# Side-chain changes in a minibinder against ribosome hibernation promoting factor

The site on ribosome hibernation promoting factor poses a problem of mixed chemistry. Its β-strands and neighboring helix set nonpolar side chains among acidic and basic ones, so a binder has to cover the former without stranding the latter away from water or a partner. The binder here is a 93-residue miniprotein. Every statement about binding comes from a prediction, with structures and outcomes alike computed rather than measured.

Target sequence: MPIQHREMFVQIEINYRNMDKTDAINAHIEQELEAAIGRFADRLTRVEVHLSDENAGKSGPDDKRVMFEARPRGMDPLVVEAKDEDMYKAISDAAGKLRRILTTRFEKADAF

Starting binder: GEFLFVEFPARPGYVALVYLGFEDDVLYANSYVVDPDLGVGIFAGKYRFDPDTEEFTLVERGAPKFIPTDDNFDELRRLARQVRRRAERRKAQ

Modelled complex:
């Protein structure tokens, strides 16, 4: 058995603050990242995910915060962040931002 | 693991978002220059915190310029002590 768990498309590290880790949130992150950036997997070394509940589990406007950091091979890391009262929505929003910035970055690099 | 985000002014129209968190029991400050309207940023620098001296040492520099001021480092030291205290209490419980 591997000592370290590996994701099938890219190494993903997920960190939680002020909230309980759940398999459902982990699965949603993996699904959203696969859909958003899976086609870039060979061009990324790692994706870090940071989830925060600013109200410690109580609902409130924009109280869930998500940050993705992606490290493209040979380029500086990128970060995106999104906030929402729904953690699943914040994750989906951040994944969309990451897709857009990586698409632009790689298309620019591939043009020459 | 215990972590915090903090924001400082950067160049006009941008903020420096700093993630203060642990990697293998060592505390780091990772900074990004972020467009706050878009929520998109680029890595600017990574600093290691020495708990004995309470100094931050640059260990990796990114492309966008963001050099923390003395006031920024004073705030980061205060937050580093806070994060470390929370991490130690959690381990003791």
């Amino acid at each position: 058995m591997p000592i370290q768990h590996r994701e099938m498309f890219v190494q993903i590290e997920i960190n939680y603050r002020n909230m309980d880790k759940t398999d459902a949130i982990n699965a949603h992150i993996e699904q959203e990242l696969e859909a958003a950036i899976g086609r870039f997997a060979d061009r990324l070394t790692r994706v870090e995910v940071h989830l925060s509940d600013e109200n410690a589990g109580k609902s409130g406007p924009d109280d869930k915060r998500v940050m993705f950091e992606a490290r493209p091979r040979g380029m500086d890391p990128l970060v995106v962040e999104a906030k929402d009262e729904d953690m699943y929505k914040a994750i989906s929003d951040a994944a969309g931002k990451l897709r857009r910035i990586l698409t632009t970055r790689f298309e620019k690099a591939d043009a020459f | 693991g215990e972590f915090l985000f903090v924001e400082f002014p950067a160049r006009p129209g941008y903020v420096a978002l700093v993630y203060l968190g642990f990697e293998d029991d060592v505390l780091y400050a990772n900074s990004y220059v972020v467009d706050p309207d878009l929520g998109v940023g680029i890595f600017a620098g990574k600093y290691r915190f020495d708990p004995d001296t309470e100094e931050f040492t640059l260990v990796e520099r990114g492309a966008p310029k963001f050099i923390p001021t003395d006031d920024n480092f004073d705030e980061l030291r205060r937050l580093a002590r806070q994060v470390r205290r929370r991490a130690e209490r959690r381990k003791a419980q």

In the starting model, the binder's fourth strand pairs with the target backbone at Pro77, Val79 and Glu81. Each step alters the parent, meaning the best design so far.

## Step 1: F5E, L17M, G41N, G62L

Predicted affinity is far lower, and no reliable complex emerges. In the parent, binder Phe5 rests on target His50, Arg65 and Met67, and binder Gly41 forms a backbone hydrogen bond with target Val79. Binder Leu17 and Gly62 are peripheral. Charging position 5 or crowding the paired strand could be responsible, but the changes cannot be separated.

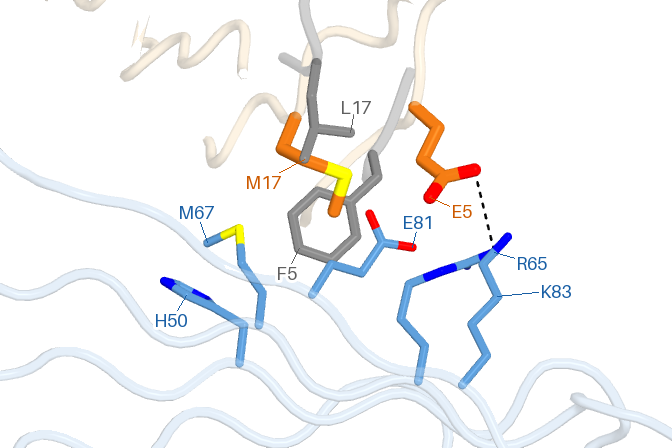
F5E and L17M near target His50, Arg65 and Met67, with old side chains gray, new ones orange and target residues blue. Dashes in these pictures mark polar contacts in a single prediction; only those that persist from model to model count as bonds in the text.

## Step 2: F5Q, Y32V, L38Q, P64K

This variant ranks far lower, and its placement is uncertain. The parent's Tyr32, on the third strand, hydrogen-bonds to target Glu69 and lies against target Val79, a reach that valine probably lacks. The binder also gives up its Phe5 ring and alters loop residues near target Lys97 and Asp76, so the cause remains open.

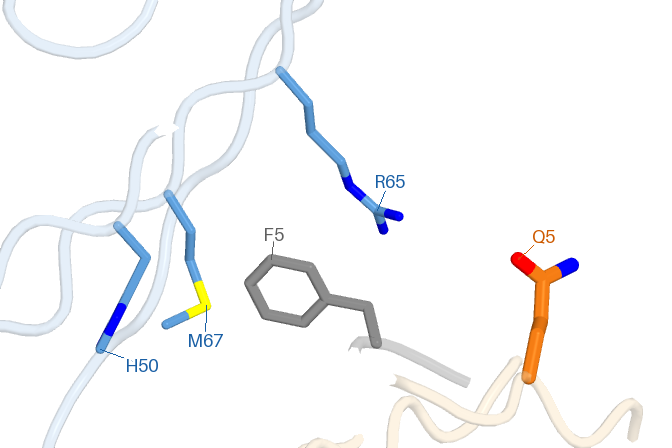
F5Q, overlaid on the parent's pose, with target His50, Arg65 and Met67.

## Step 3: Y32R, F43V

The predicted effect is negative, with no dependable binding geometry. Arginine replaces the binder's ring over target Val79 with a flexible charged chain, while valine offers target Pro77 less surface than binder Phe43 does. Either could loosen the fit. The starting design remains the parent.

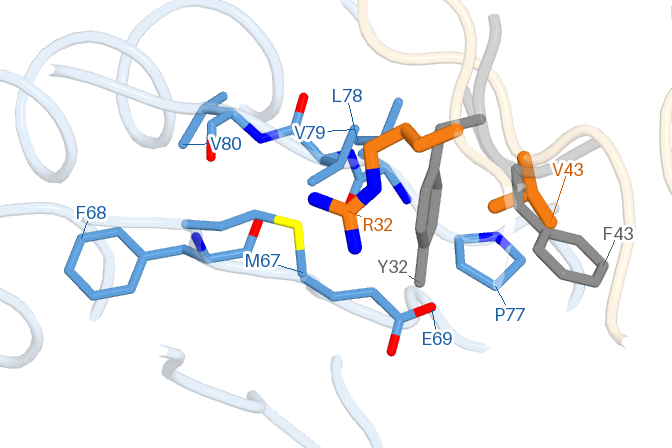
Y32R and F43V, overlaid on the parent's pose, with target Glu69, Pro77 and Val79.

## Step 4: Y19I

Predicted affinity is far higher. On the binder's second strand, Tyr19 contacts target His50, whereas Ile19 reaches target Met67 as well. Elsewhere, binder Leu17 settles onto Met67, binder Phe5 meets target Ser52, and binder Gly1 makes a backbone hydrogen bond to target Asn15. A compact, branched hydrophobe seems to let the surfaces sit closer. Y19I carries forward.

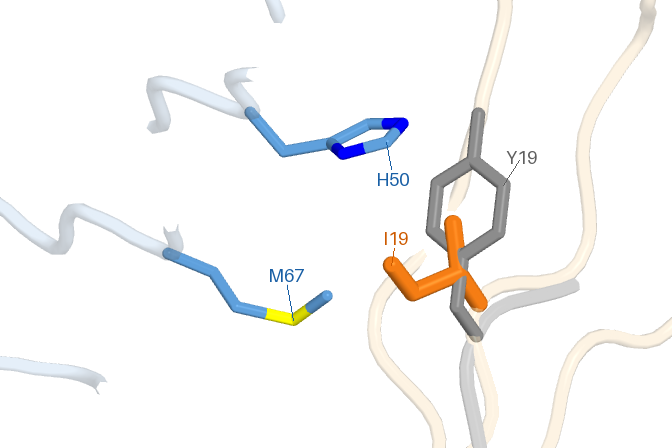
Y19I beside target His50 and Met67.

## Step 5: L17Q, N30K, G41M, E60W

The predicted effect is strongly negative, and the binder has no well-defined position. The changes make binder position 17 polar beside target Met67, add a charge near target Glu69, and remove the acid that pairs with target Arg71. Methionine also adds bulk where the binder backbone meets target Val79. Any of these could contribute.

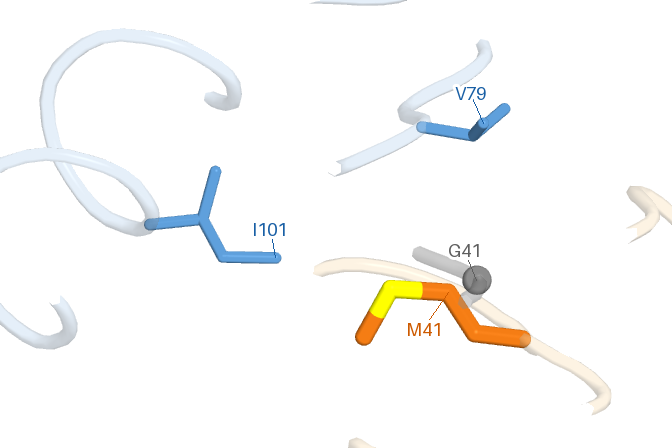
G41M with target Val79 and Ile101.

## Step 6: E7T, L38A, I42F, F43L

The design ranks far higher. Binder Ile42 only grazes the target, but Phe42 lies against target Leu78, Ile101 and Arg105, spanning strand and helix. Binder Ala38 and Leu43 keep the backbone bonds to target Lys97 and Pro77. Binder Thr7 gives up a salt bridge to target Arg65, while binder Asn30 gains a hydrogen bond to target Glu69. The new ring may help, though its share is not isolated. All four changes enter the parent.

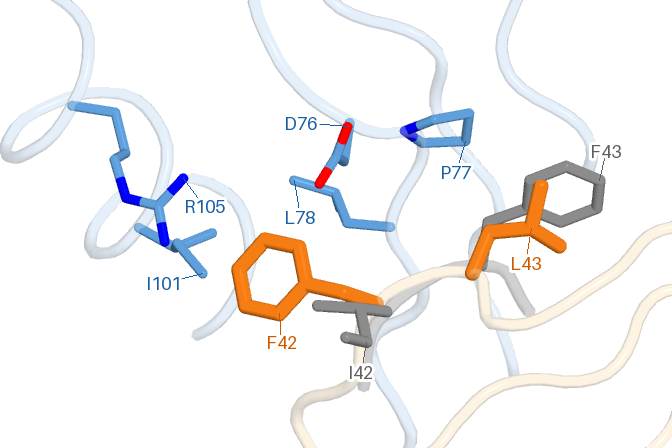
I42F and F43L with target Pro77, Leu78, Ile101 and Arg105.

## Step 7: F3W, I19Y, G21D, A63S

Predicted affinity is much lower. Binder Trp3 stays on target Arg17 and His50 but loses the phenylalanine's packing with target Asn15, Tyr16 and Leu51. Binder Tyr19 hydrogen-bonds to His50 yet leaves target Met67 and Glu69. Contacts from binder Gly1, Leu4 and Leu17 also lapse, and its Asp21 and Ser63 make no lasting ones. Undoing step 4 probably explains part of the loss.

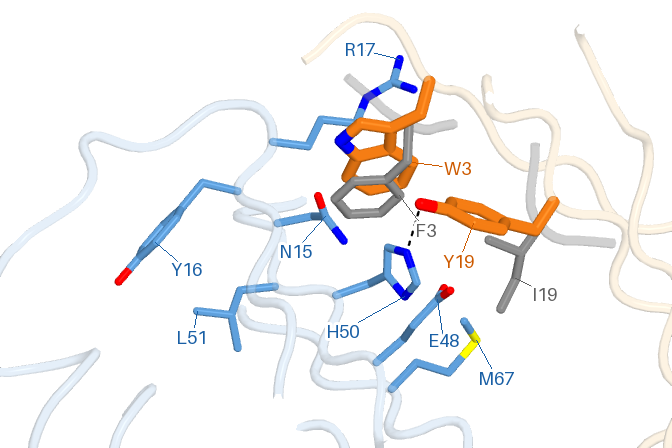
F3W and I19Y with target Asn15, Tyr16, Arg17, His50 and Met67.

## Step 8: L17F, A38S

This pair ranks lower. Binder Phe17 keeps target Met67 but trades target Val79 for Arg65, and binder Asn30 loses its bond to target Glu69. Because binder Ser38 preserves the backbone bond to target Lys97, the larger ring is the likelier cause.

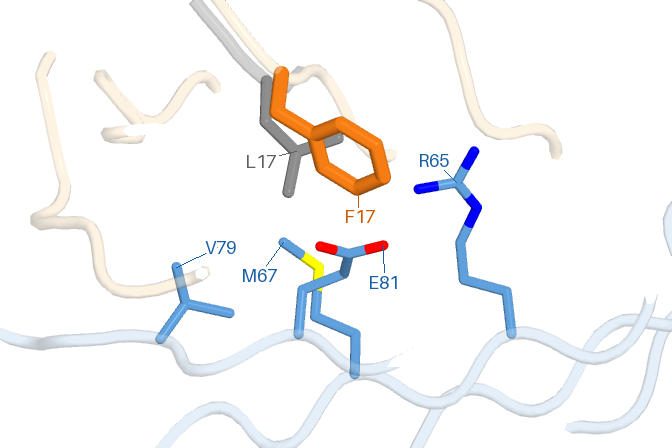
L17F among target Arg65, Met67, Val79 and Glu81.

## Step 9: F5T, G39D

Predicted affinity is about the same. Binder Thr5 hydrogen-bonds to target Arg65 and still touches target Met67. Binder Asp39 exchanges a backbone bond with target Glu81 for a salt bridge with target Lys97. Binder Val40 gains contact with target Val80, while binder Leu17, Ala38 and Phe42 lose some contact. Gains and losses appear to cancel, and the parent stays.

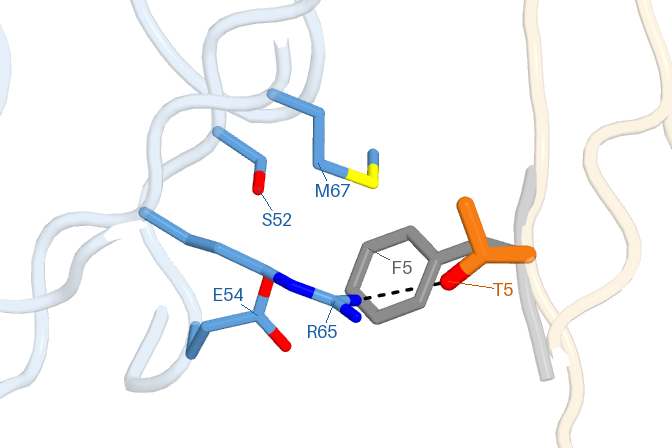
F5T with target Ser52, Glu54, Arg65 and Met67.

## Step 10: L4D, G39Y

The predicted effect is neutral. Binder Asp4 adds a salt bridge to target Arg17, and binder Tyr39 leans on target Glu81 and Lys97 while keeping its strand pairing. Binder Ala38 loses its bond to Lys97, which may offset these additions. Neither change is kept.

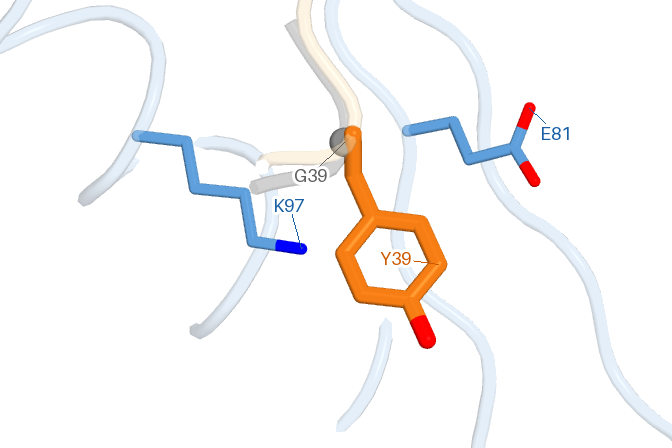
G39Y beside target Glu81 and Lys97.

## Step 11: Y32L

The variant ranks far lower and yields no trustworthy complex. The parent's Tyr32 covers target Glu69, Leu78 and Val79 and hydrogen-bonds to the glutamate. Leucine has neither the flat ring nor the hydroxyl, so this lone change suggests that hydrophobicity is not enough here.

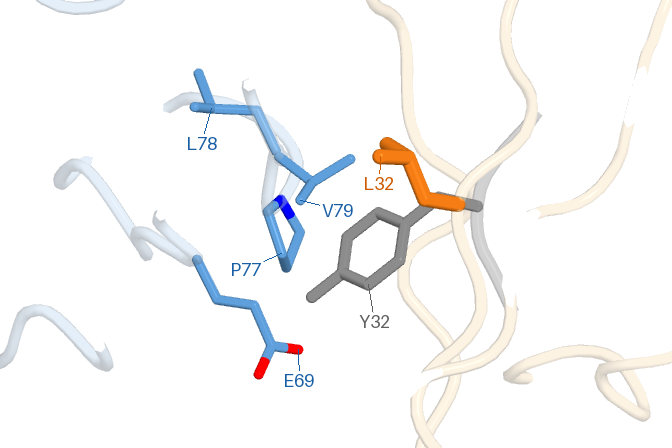
Y32L, overlaid on the parent's pose, with target Glu69, Leu78 and Val79.

## Step 12: L4E, F5H

The predicted effect is positive. On the binder's first strand, Glu4 keeps leucine's contact with target Arg17 and adds a salt bridge. Binder His5 still rests on target Arg65 and Met67 and now hydrogen-bonds to target Glu54, while binder Phe3 extends to Met67. Adding polar partners without sacrificing packing plausibly explains the gain. Both changes carry forward, and neither can be credited alone.

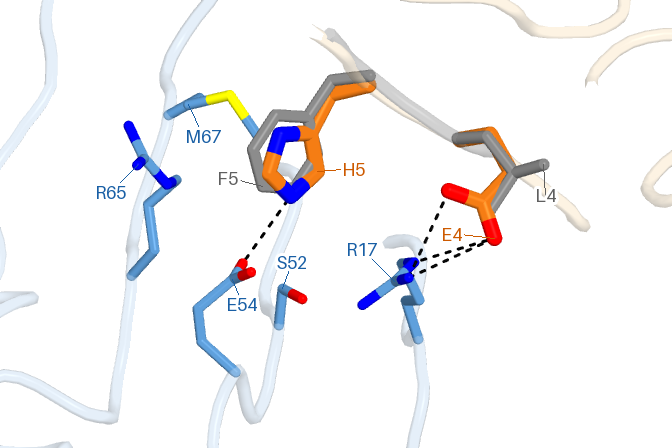
F5H and L4E with target Arg17, Glu54, Arg65 and Met67.

## Step 13: E4R, G41S

Predicted affinity is far lower, and the binding arrangement is unresolved. Binder Arg4 would face target Arg17 with a like charge. Binder Ser41 adds a side chain opposite target Val79, where there may be no room. Repulsion, crowding or both could be at work.

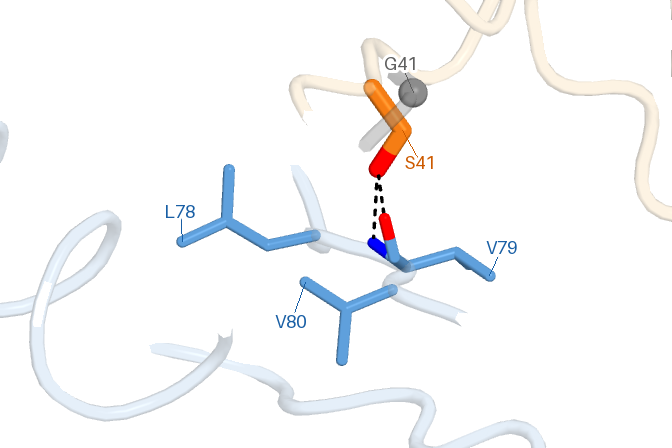
G41S with target Leu78, Val79 and Val80.

## Step 14: N30H, F42E

The design ranks level with the parent, which is retained. Binder His30 preserves the hydrogen bond to target Glu69. Binder Glu42 leaves target Leu78 and Ile101 but forms a salt bridge with target Arg105, so charge pairing may substitute for nonpolar contact.

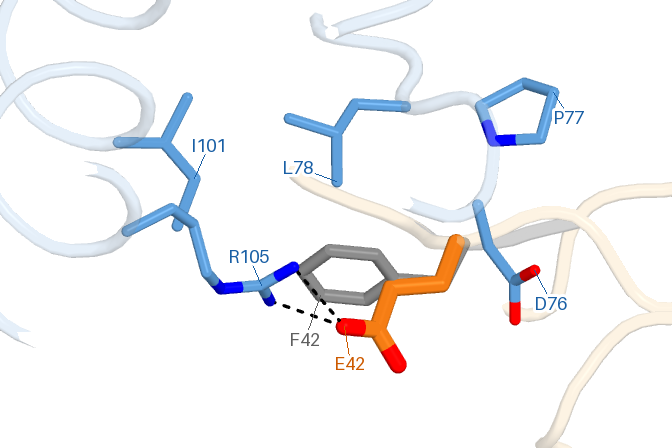
F42E with target Leu78, Ile101 and Arg105.

## Step 15: H5F, Y32F, F42I, A63T

Predicted affinity is essentially unchanged. Binder Phe32 loses the hydrogen bond to target Glu69 but keeps tyrosine's packing, suggesting that the ring matters more than the hydroxyl. Binder Phe5 trades a bond to target Glu54 for contact with target Arg17. Binder Ile42 leaves the helix for target Asp76, to which binder Thr63 now hydrogen-bonds, perhaps in compensation. The parent stays.

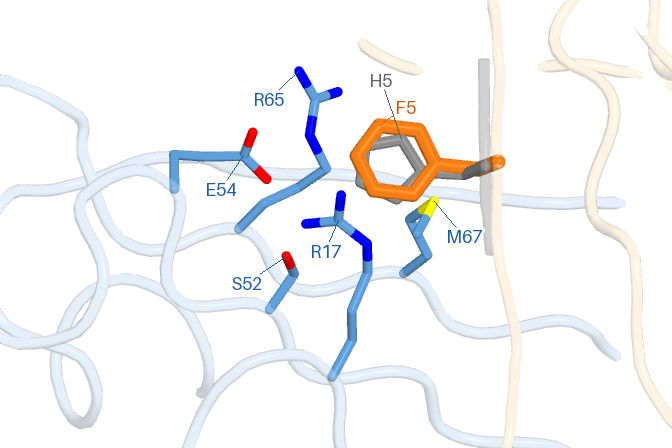
H5F with target Arg17, Glu54, Arg65 and Met67.

## Step 16: N30S, K46R

There is no clear predicted effect. The shorter binder Ser30 loses the hydrogen bond to target Glu69, and binder Arg46, like lysine, leaves a positive charge near target Arg71. The lost bond appears dispensable in this setting. Neither change is kept.

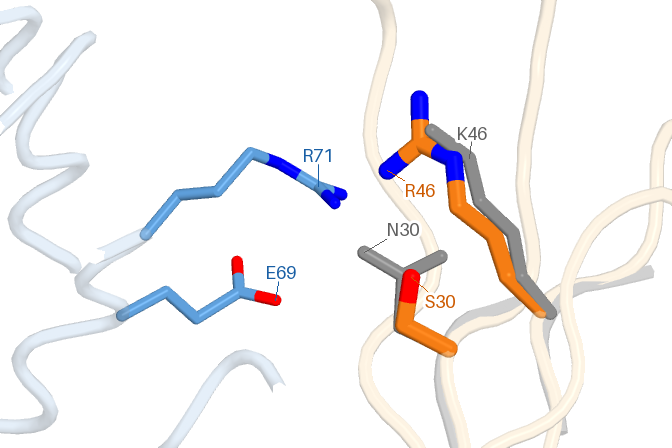
K46R and N30S with target Glu69 and Arg71.

## The final design

The best design is the one from step 12, which ranks far higher than the start and has a confidently predicted interface. It carries L4E, F5H, E7T, Y19I, L38A, I42F and F43L.

Final binder: GEFEHVTFPARPGYVALVILGFEDDVLYANSYVVDPDAGVGFLAGKYRFDPDTEEFTLVERGAPKFIPTDDNFDELRRLARQVRRRAERRKAQ

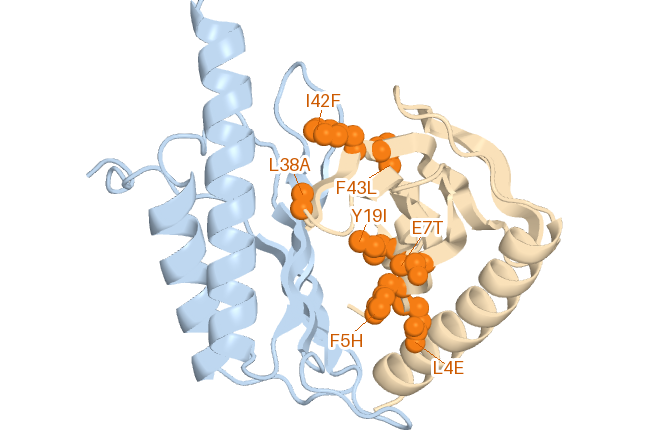
The whole final complex, with the target pale blue, the binder pale orange and side chains that differ from the start as orange spheres.

## What this target wants

The predictions favor a binder whose fourth strand pairs with target Pro77, Val79 and Glu81, with close packing alongside. The clearest preferences, each supported by a single change, are isoleucine over tyrosine at binder position 19, against target His50 and Met67, and tyrosine over leucine at binder position 32, against target Glu69 and Val79. Phenylalanine also appears acceptable at 32, whereas every nonaromatic variant there ranks lower.

Combined changes give less certain guidance. They favor binder Phe3 along target Asn15 to Arg17, binder Leu17 on target Met67, and binder Glu4 with His5 facing target Arg17 and Glu54. Every replacement of binder Gly41 ranks far lower, though always alongside other changes, so glycine is the prudent choice. Binder positions 5, 30, 39 and 42 accept more varied chemistry, and an added salt bridge does not guarantee higher predicted affinity. On the binder, the predictions argue against losing the ring at 32, adding a side chain at 41, using larger rings at 3, 17 or 19, and placing a positive charge at 4.